# Fitting an antibody to a YwqK family antitoxin

How does an antibody grip a surface that is both oily and charged? The target is a toxin-antitoxin system YwqK family antitoxin from a Hydrogenedentes bacterium, and its strands and loops mix aromatic rings with lysines and arginines. Rings offer hydrophobic contact, while charges need water or a polar partner.

Target sequence: MAAKKSKPAPFVKYHRDGTVWAKGQTVDGAPVGYWEWFRKDGVIMRSGYFDENGAQTGEWTTYNRNGDVYKVTSVKSKPPRPKRK

Starting antibody Fv: VH: QVQLVQSGAEVKKPGSSVKVSCKASGGKSGAIAVSWVRQAPGQGLEWMGWIDTLEDTLNYAQKFQGRVIITADESSNTAYMELNSLKSEDTAVYYCAKLEYLPTDAFSRRSPYVMDIWGQGTMVTVSS VL: DIVLTQTPLSLPVSLGDQASISCRSSQSVLSSNGDSLLHWYLQKPGQSPKLLIYKASDRASGVPDRFSGSGSGTDFTLKISRVEAEDLGVYFCSQSTHDYPITFGAGTKLELK

Structure prediction before any mutation:
């Protein structure tokens, strides 16, 4: 079991024109939980989940320019990366 | 289930242009993410560029910057690659390949891709 | 640009042999989430390339388990435990990191002795 992490901090990043590019939250700089990404016109582009270790998990959704679901991808667990670095 | 069907072979003179089409079938409409890769006879694979209408990206390999135009028509699920000022060394099979998203880095604008499904290829012959 | 160096460029085998192909990247292809964005394609004679392995070790749909990929960061290996006739062709490694254009290795031709 991993040690208990810090409380999630909100994260927002912007396109160069100042519109929202990404929303989510981080723990110790790693993305966790539910995240959304947006086009410059404000339409959702992607959404998905990160586990408590910052790895992608669960269903990831890609949206077309109208905001309709285009594709849902299930992200499977990957064997742990080599830890010795 | 998704298939990519490319336009037919072309024979071109030096200095002319070619436009190859790549139509996706069997997938959901409204978005196009494809890469263009060529292969000269007996040679390896050379990436030319990609278009992704889902993430609003369009990138060209430096070698082709200024000669290649990659476009997409979402209403027909068709991508296009136009190569201008053709030379004999442009003789190659031109492939389109569907870009499939890999797990993303939440902080990077570009999605990592793999080229999952490839079209059948279009032979373009440039000869005098 | 990230240069991928494949060795060997030609690999003569007998059917049933184990085969091993190396791909070395001039720079790390690790993503920030720890995945290696290194992929393997097989191009059989007269055919389009076909995805075999992505993210160094994940088999694409329908790829037999005799194909395995390993490595991380810069050094990668594709192994075929028992070569079959349908495995003959040219193997390409490719990388797709965010910061660089897509690049390919020069290819390794797997052919009968």
């Amino acid at each position: 079991m991993a040690a208990k992490k810090s409380k999630p901090a909100p994260f927002v990043k912007y396109h160069r024109d100042g519109t929202v590019w990404a929303k989510g939250q981080t723990v110790d700089g790693a993305p966790v939980g539910y995240w959304e990404w947006f086009r410059k016109d404000g339409v959702i582009m992607r959404s998905g989940y990160f586990d408590e270790n910052g790895a992608q998990t669960g269903e990831w959704t890609t949206y077309n320019r109208n905001g309709d679901v285009y594709k849902v991808t299930s992200v499977k667990s990957k064997p742990p990366r080599p830890k010795r670095k | 289930q998704v298939q990519l069907v490319q336009s037919g072979a072309e024979v071109k003179k030096p200095g002319s242009s070619v436009k190859v089409s790549c139509k996706a079938s069997g997938g959901k409409s409204g978005a196009i993410a494809v890469s263009w890769v060529r292969q000269a006879p007996g040679q390896g694979l050379e990436w030319m560029g990609w278009i992704d209408t889902l993430e609003d990206t369009l990138n060209y390999a430096q070698k082709f910057q200024g000669r290649v135009i990659i476009t997409a028509d979402e209403s027909s699920n068709t991508a296009y690659m136009e190569l201008n000022s053709l030379k004999s060394e442009d003789t190659a099979v031109y492939y389109c390949a569907k870009l499939e998203y890999l797990p993303t880095d939440a902080f990077s604008r570009r999605s990592p891709y793999v080229m999952d499904i490839w079209g059948q290829g279009t032979m373009v012959t440039v000869s005098s | 640009d990230i240069v991928l160096t494949q060795t060997p460029l030609s690999l003569p085998v007998s059917l049933g042999d184990q085969a091993s192909i190396s791909c070395r990247s001039s720079q790390s292809v690790l993503s920030s989430n720890g995945d290696s964005l290194l992929h393997w394609y097989l191009q059989k004679p007269g055919q389009s390339p076909k995805l075999l392995i992505y993210k160094a070790s994940d088999r694409a749909s329908g790829v037999p388990d005799r194909f395995s990929g390993s490595g991380s960061g810069t050094d990668f290996t594709l192994k075929i435990s028992r070569v079959e006739a349908e495995d003959l062709g040219v193997y390409f490694c490719s990388q797709s990191t965010h910061d660089y254009p897509i690049t390919f290795g020069a290819g390794t031709k797997l052919e009968l002795k």

All structures and outcomes here are model predictions, so experiments might find otherwise. HC and LC mark the antibody's heavy and light chains, each numbered sequentially. Every round is compared with the working design, the best so far, and its swaps carry forward only when kept.

## The CDR-H3 loop

Round 1. What does removing a hydroxyl with HC Y101F do?

Prediction: The design ranks about the same, and the swap is dropped. Neither version has a reliably placed antibody, so there are no contacts to interpret.

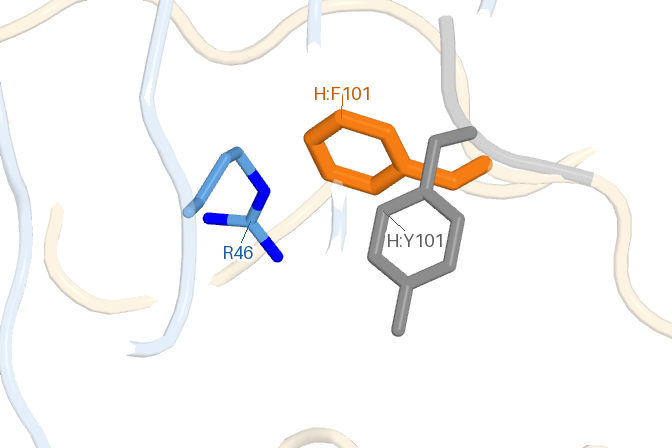
HC Y101F near target R46, with the old side chain gray, the new one orange and the target blue. In every panel, a dashed line is a polar contact in that particular model; the text counts only contacts that most of the models share.

Round 2. What about a shorter, mostly neutral side chain, HC R109H?

Prediction: The ranking again holds level. The binding position remains uncertain, and arginine stays.

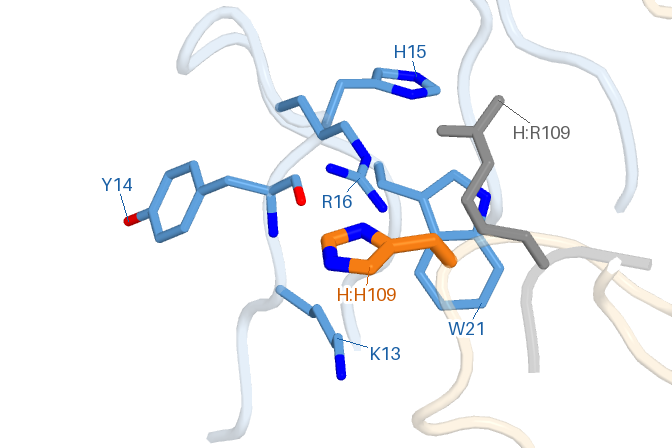
HC R109H with target K13, Y14, H15, R16 and W21.

Round 3. How does a positive charge, HC Y101R, fare?

Prediction: This version is predicted to bind more tightly and becomes the working design. The antibody now takes a defined position, with HC R101 against target R46. Arginines can stack their flat ends, but like charges repel, so this contact does not clearly explain the gain.

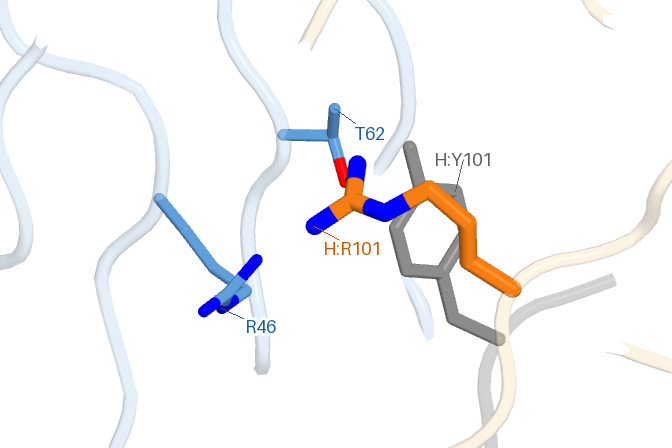
HC Y101R with target R46 and T62.

## CDR-H2, CDR-H1 and the base of CDR-H3

Round 4. What follows from HC L54S+E55F?

Prediction: The modelled interaction is about unchanged, and the pair is set aside. Serine retains leucine's backbone hydrogen bond to target R39 but loses its contacts with N64 and Y70. Phenylalanine trades glutamate's salt bridge to target R46 for packing against M45, R46 and T62. Hydrogen bonds from HC K28 and T53 also disappear. The new packing may offset these losses.

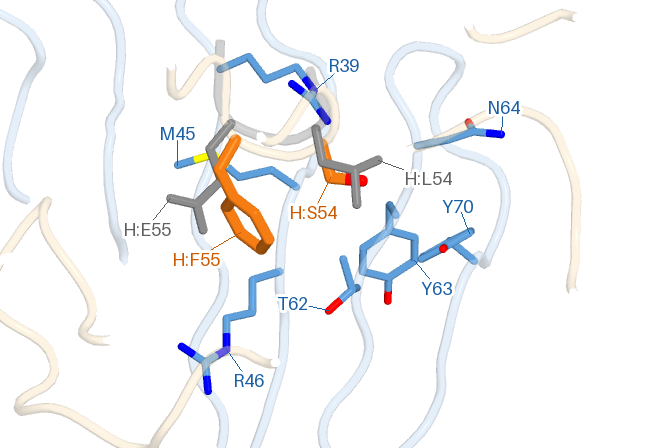
HC L54S+E55F with target R39, M45, R46, T62, N64 and Y70.

Round 5. Suppose two charged residues become rings, in HC K28H+E100Y?

Prediction: The design ranks worse, so neither swap is kept. Histidine, like lysine, rests against target Y70 and hydrogen-bonds to its backbone. Tyrosine touches target K71 but cannot form the salt bridge glutamate made there. That loss is a plausible cause, though the swaps are not tested separately.

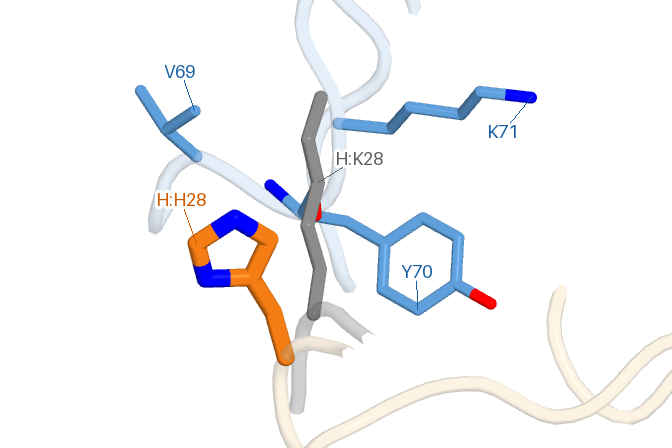
HC K28H with target V69, Y70 and K71, the old binder laid onto the new pose.

## CDR-H3 along the aromatic face

Round 6. What happens with HC R109Y?

Prediction: The modelled interaction gets stronger, and tyrosine is kept. Arginine lay against target W21 and hydrogen-bonded to the backbone of Y14, but its charge sat near K13. Tyrosine preserves both useful contacts and nestles against K13, probably helped by being neutral.

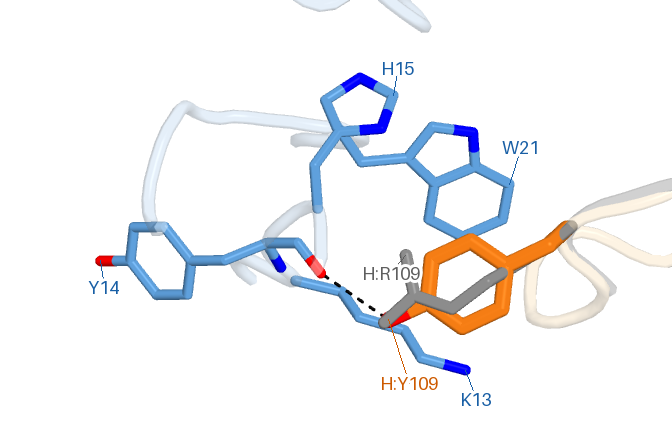
HC R109Y with target K13, Y14, H15 and W21.

Round 7. What if that ring sheds its hydroxyl, in HC Y109F?

Prediction: Binding is predicted to be far weaker, so tyrosine stays. Phenylalanine still touches target K13 and W21, but the hydrogen bond to Y14 is gone, suggesting that the hydroxyl anchors the ring. LC K55 also comes near target K78, a like-charge pairing that may add to the cost.

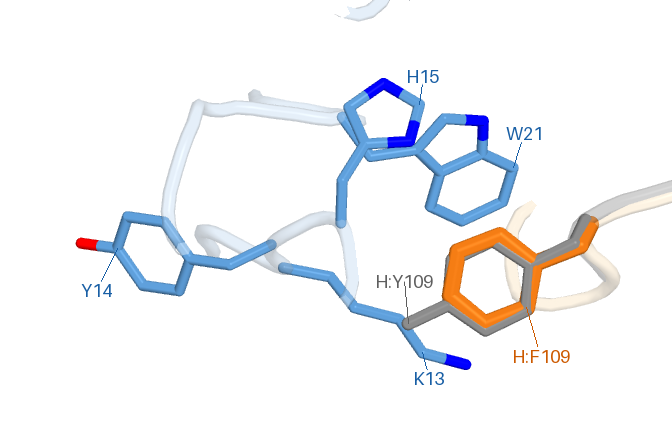
HC Y109F with target K13, Y14, H15 and W21.

Round 8. How do the larger side chains of HC T104I+S108R fare?

Prediction: The pair ranks better, and both are kept. Isoleucine retains threonine's backbone hydrogen bond to target Q56 and adds packing against W37, R46 and W60. Arginine, like serine, only grazes target W21. Elsewhere, HC E55 meets target M45, and framework residue HC E74 forms a salt bridge with target R65. An oily side chain suits the tryptophans, but neither swap can take sole credit.

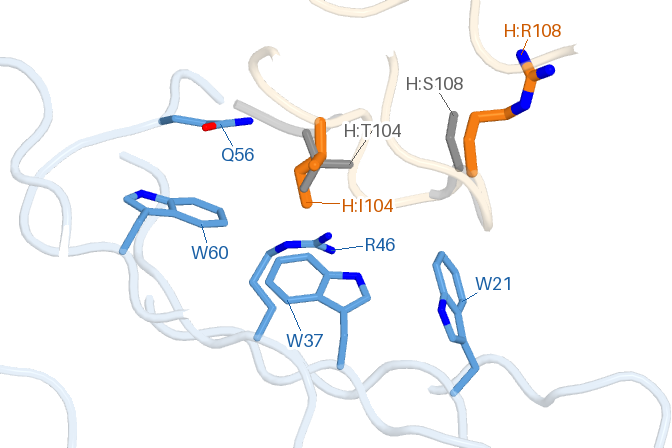
HC T104I+S108R with target W21, W37, R46, Q56 and W60.

Round 9. And a branched hydrocarbon in place of a ring, HC Y109I?

Prediction: The design ranks far worse, and the swap is dropped. Isoleucine reaches target W21 but loses both the K13 contact and the hydrogen bond to Y14. A new contact between HC L54 and target T62 does not compensate. Hydrophobicity alone appears insufficient at HC 109.

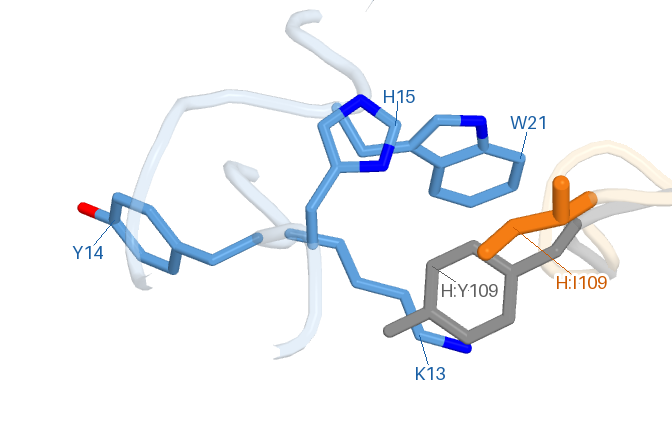
HC Y109I with target K13, Y14, H15 and W21.

Round 10. What does a small polar residue do, in HC F107T?

Prediction: The modelled interaction gets much weaker, and phenylalanine stays. Its ring sat among target F11, T26, P31 and W35, with a backbone hydrogen bond to K13. Threonine makes no lasting contact, and the antibody shifts. HC A106 loses its hold on target W35, W37 and F50, while HC Y109 moves onto F11, W35 and W37. The ring at HC 107 seems to fix the whole loop's position.

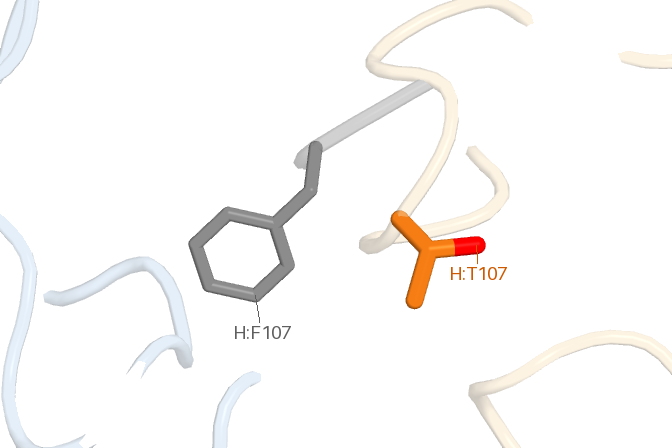
HC F107T, with the old binder laid onto the new pose.

Round 11. What comes of exchanging proline for phenylalanine, HC P103F?

Prediction: Tighter binding is predicted, and the swap joins the working design. Both residues merely brush target Q56. However, HC I104 now also presses against Q56 and HC L54 against target T62, while HC S111 loses a hydrogen bond to target R46. Removing proline's backbone constraint may let the loop settle differently, but the direct contacts do not explain the gain.

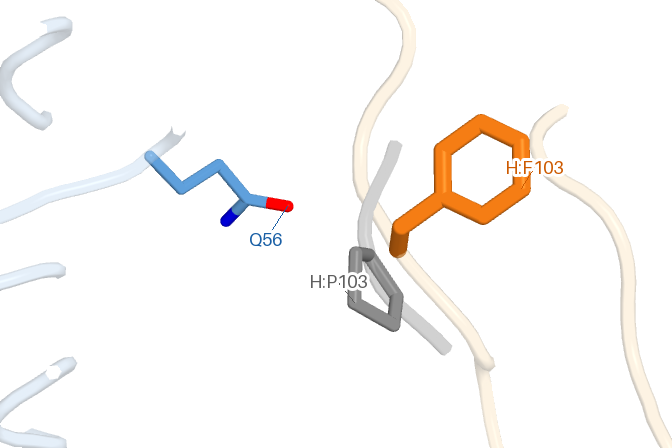
HC P103F with target Q56.

Round 12. What about removing a charge with HC R110Q?

Prediction: The ranking hardly moves, and arginine stays. Neither side chain engages the target consistently, and the lost contact between HC L54 and target N64 carries no evident cost.

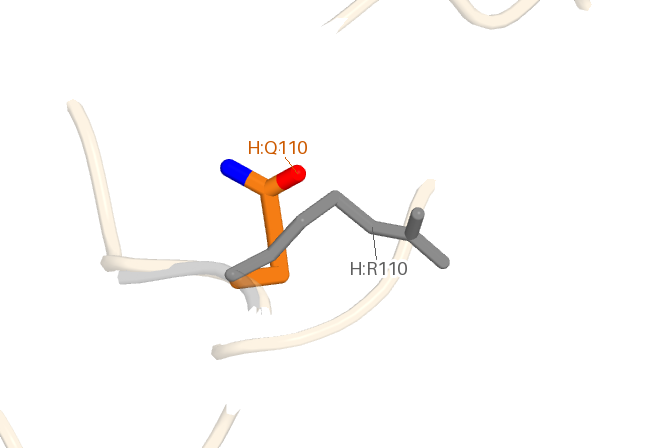
HC R110Q, with no target residue near enough to draw.

## CDR-H2 and the middle of CDR-H3

Round 13. How does HC T53P+A106V turn out?

Prediction: The pair is predicted to bind much more weakly and is discarded. Threonine only skimmed target R39 and R65, whereas proline makes a backbone hydrogen bond to R65. Valine retains alanine's contacts with target P31, W35 and F50 and touches W37, but loses the backbone hydrogen bond to W37. Also gone are the links from HC S29 to target Y70, HC E74 to R65 and HC F107 to T26. This round alone cannot apportion the loss.

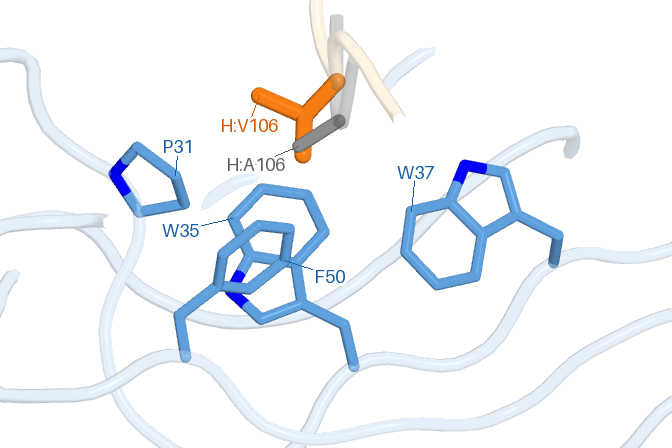
HC A106V with target P31, W35, W37 and F50.

Round 14. What does moving a branch point do, in HC L54I?

Prediction: The design ranks about level, so leucine stays. Isoleucine holds the backbone hydrogen bond to target R39 and the contact with T62, but gives up N64 and Y70. HC S29 loses its hydrogen bond to target Y70, and HC D56 its salt bridge to R39. As in round 4, this region seems tolerant.

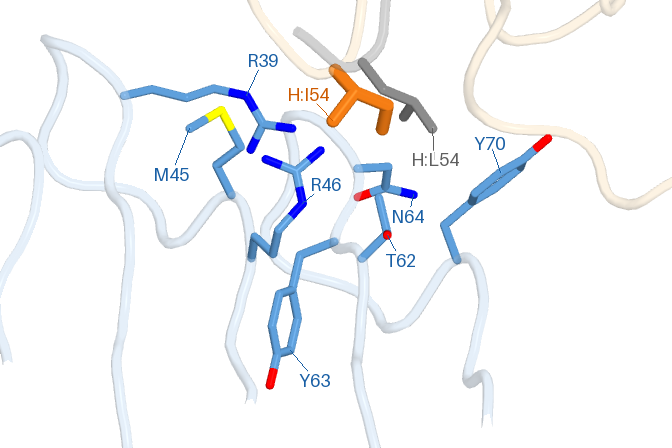
HC L54I with target R39, T62, N64 and Y70.

Round 15. And the same exchange further along, HC L58I?

Prediction: The modelled interaction is essentially unchanged, and the swap is not kept. Neither residue stays in touch with the target, so their shapes probably matter little.

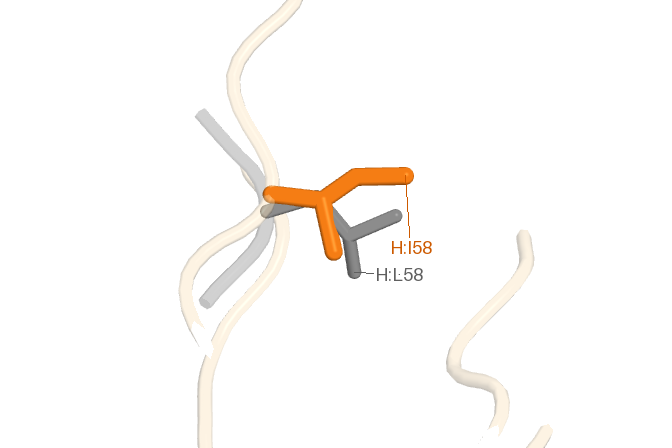
HC L58I, with no target residue near enough to draw.

Round 16. What does HC A106V do alone?

Prediction: It ranks far worse, and alanine stays. Valine again touches target P31, W35, W37 and F50 while forfeiting the backbone hydrogen bond to W37. Neighbouring HC F107 loses contact with target T26, P31 and W35. The extra bulk probably props the loop off the surface, and this swap could account for round 13 by itself.

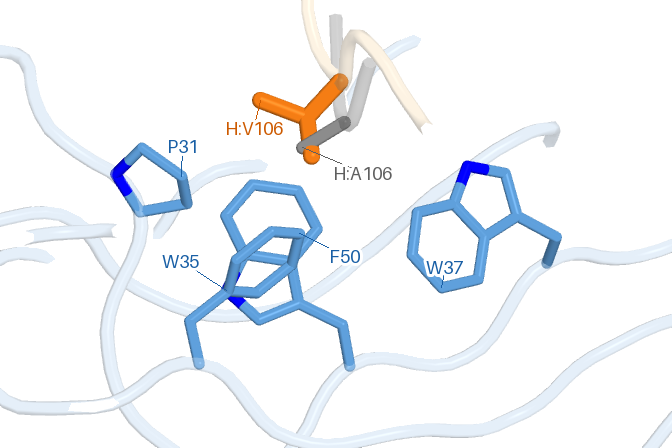
HC A106V with target P31, W35, W37 and F50.

## The whole interface

The best design carries HC Y101R+P103F+T104I+S108R+R109Y. It ranks far better than the start and has a confidently modelled interface.

Final sequence: VH: QVQLVQSGAEVKKPGSSVKVSCKASGGKSGAIAVSWVRQAPGQGLEWMGWIDTLEDTLNYAQKFQGRVIITADESSNTAYMELNSLKSEDTAVYYCAKLERLFIDAFRYRSPYVMDIWGQGTMVTVSS VL: DIVLTQTPLSLPVSLGDQASISCRSSQSVLSSNGDSLLHWYLQKPGQSPKLLIYKASDRASGVPDRFSGSGSGTDFTLKISRVEAEDLGVYFCSQSTHDYPITFGAGTKLELK

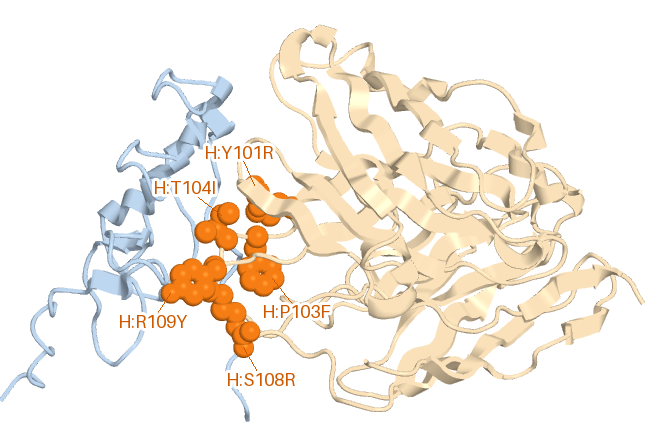
The final complex, target pale blue and binder pale orange, with side chains that differ from the start as orange spheres.

What does this target want? The predictions favor a CDR-H3 fitted closely to its aromatic face. That means a small alanine at HC 106, letting the backbone bond to target W37, and a phenylalanine at HC 107, among target F11, T26, P31 and W35. At HC 109 they favor tyrosine, a neutral ring that can also hydrogen-bond to target Y14. Isoleucine at HC 104 suits target W37 and W60, though it is tested only in a pair. HC R101 and F103 are favored for less clear reasons.

Around this core, acidic residues meet the target's positive charges: HC E55 with R46, HC D56 with R39, HC E74 with R65 and LC D35 with K78. HC K28, S29, A31 and L54 gather around target Y70. Some of these outer contacts can go with little predicted cost, and HC 58 and 110 tolerate the swaps tried. The predictions warn most strongly against adding bulk at HC 106, removing the ring at HC 107, or giving up the hydrogen bond at HC 109.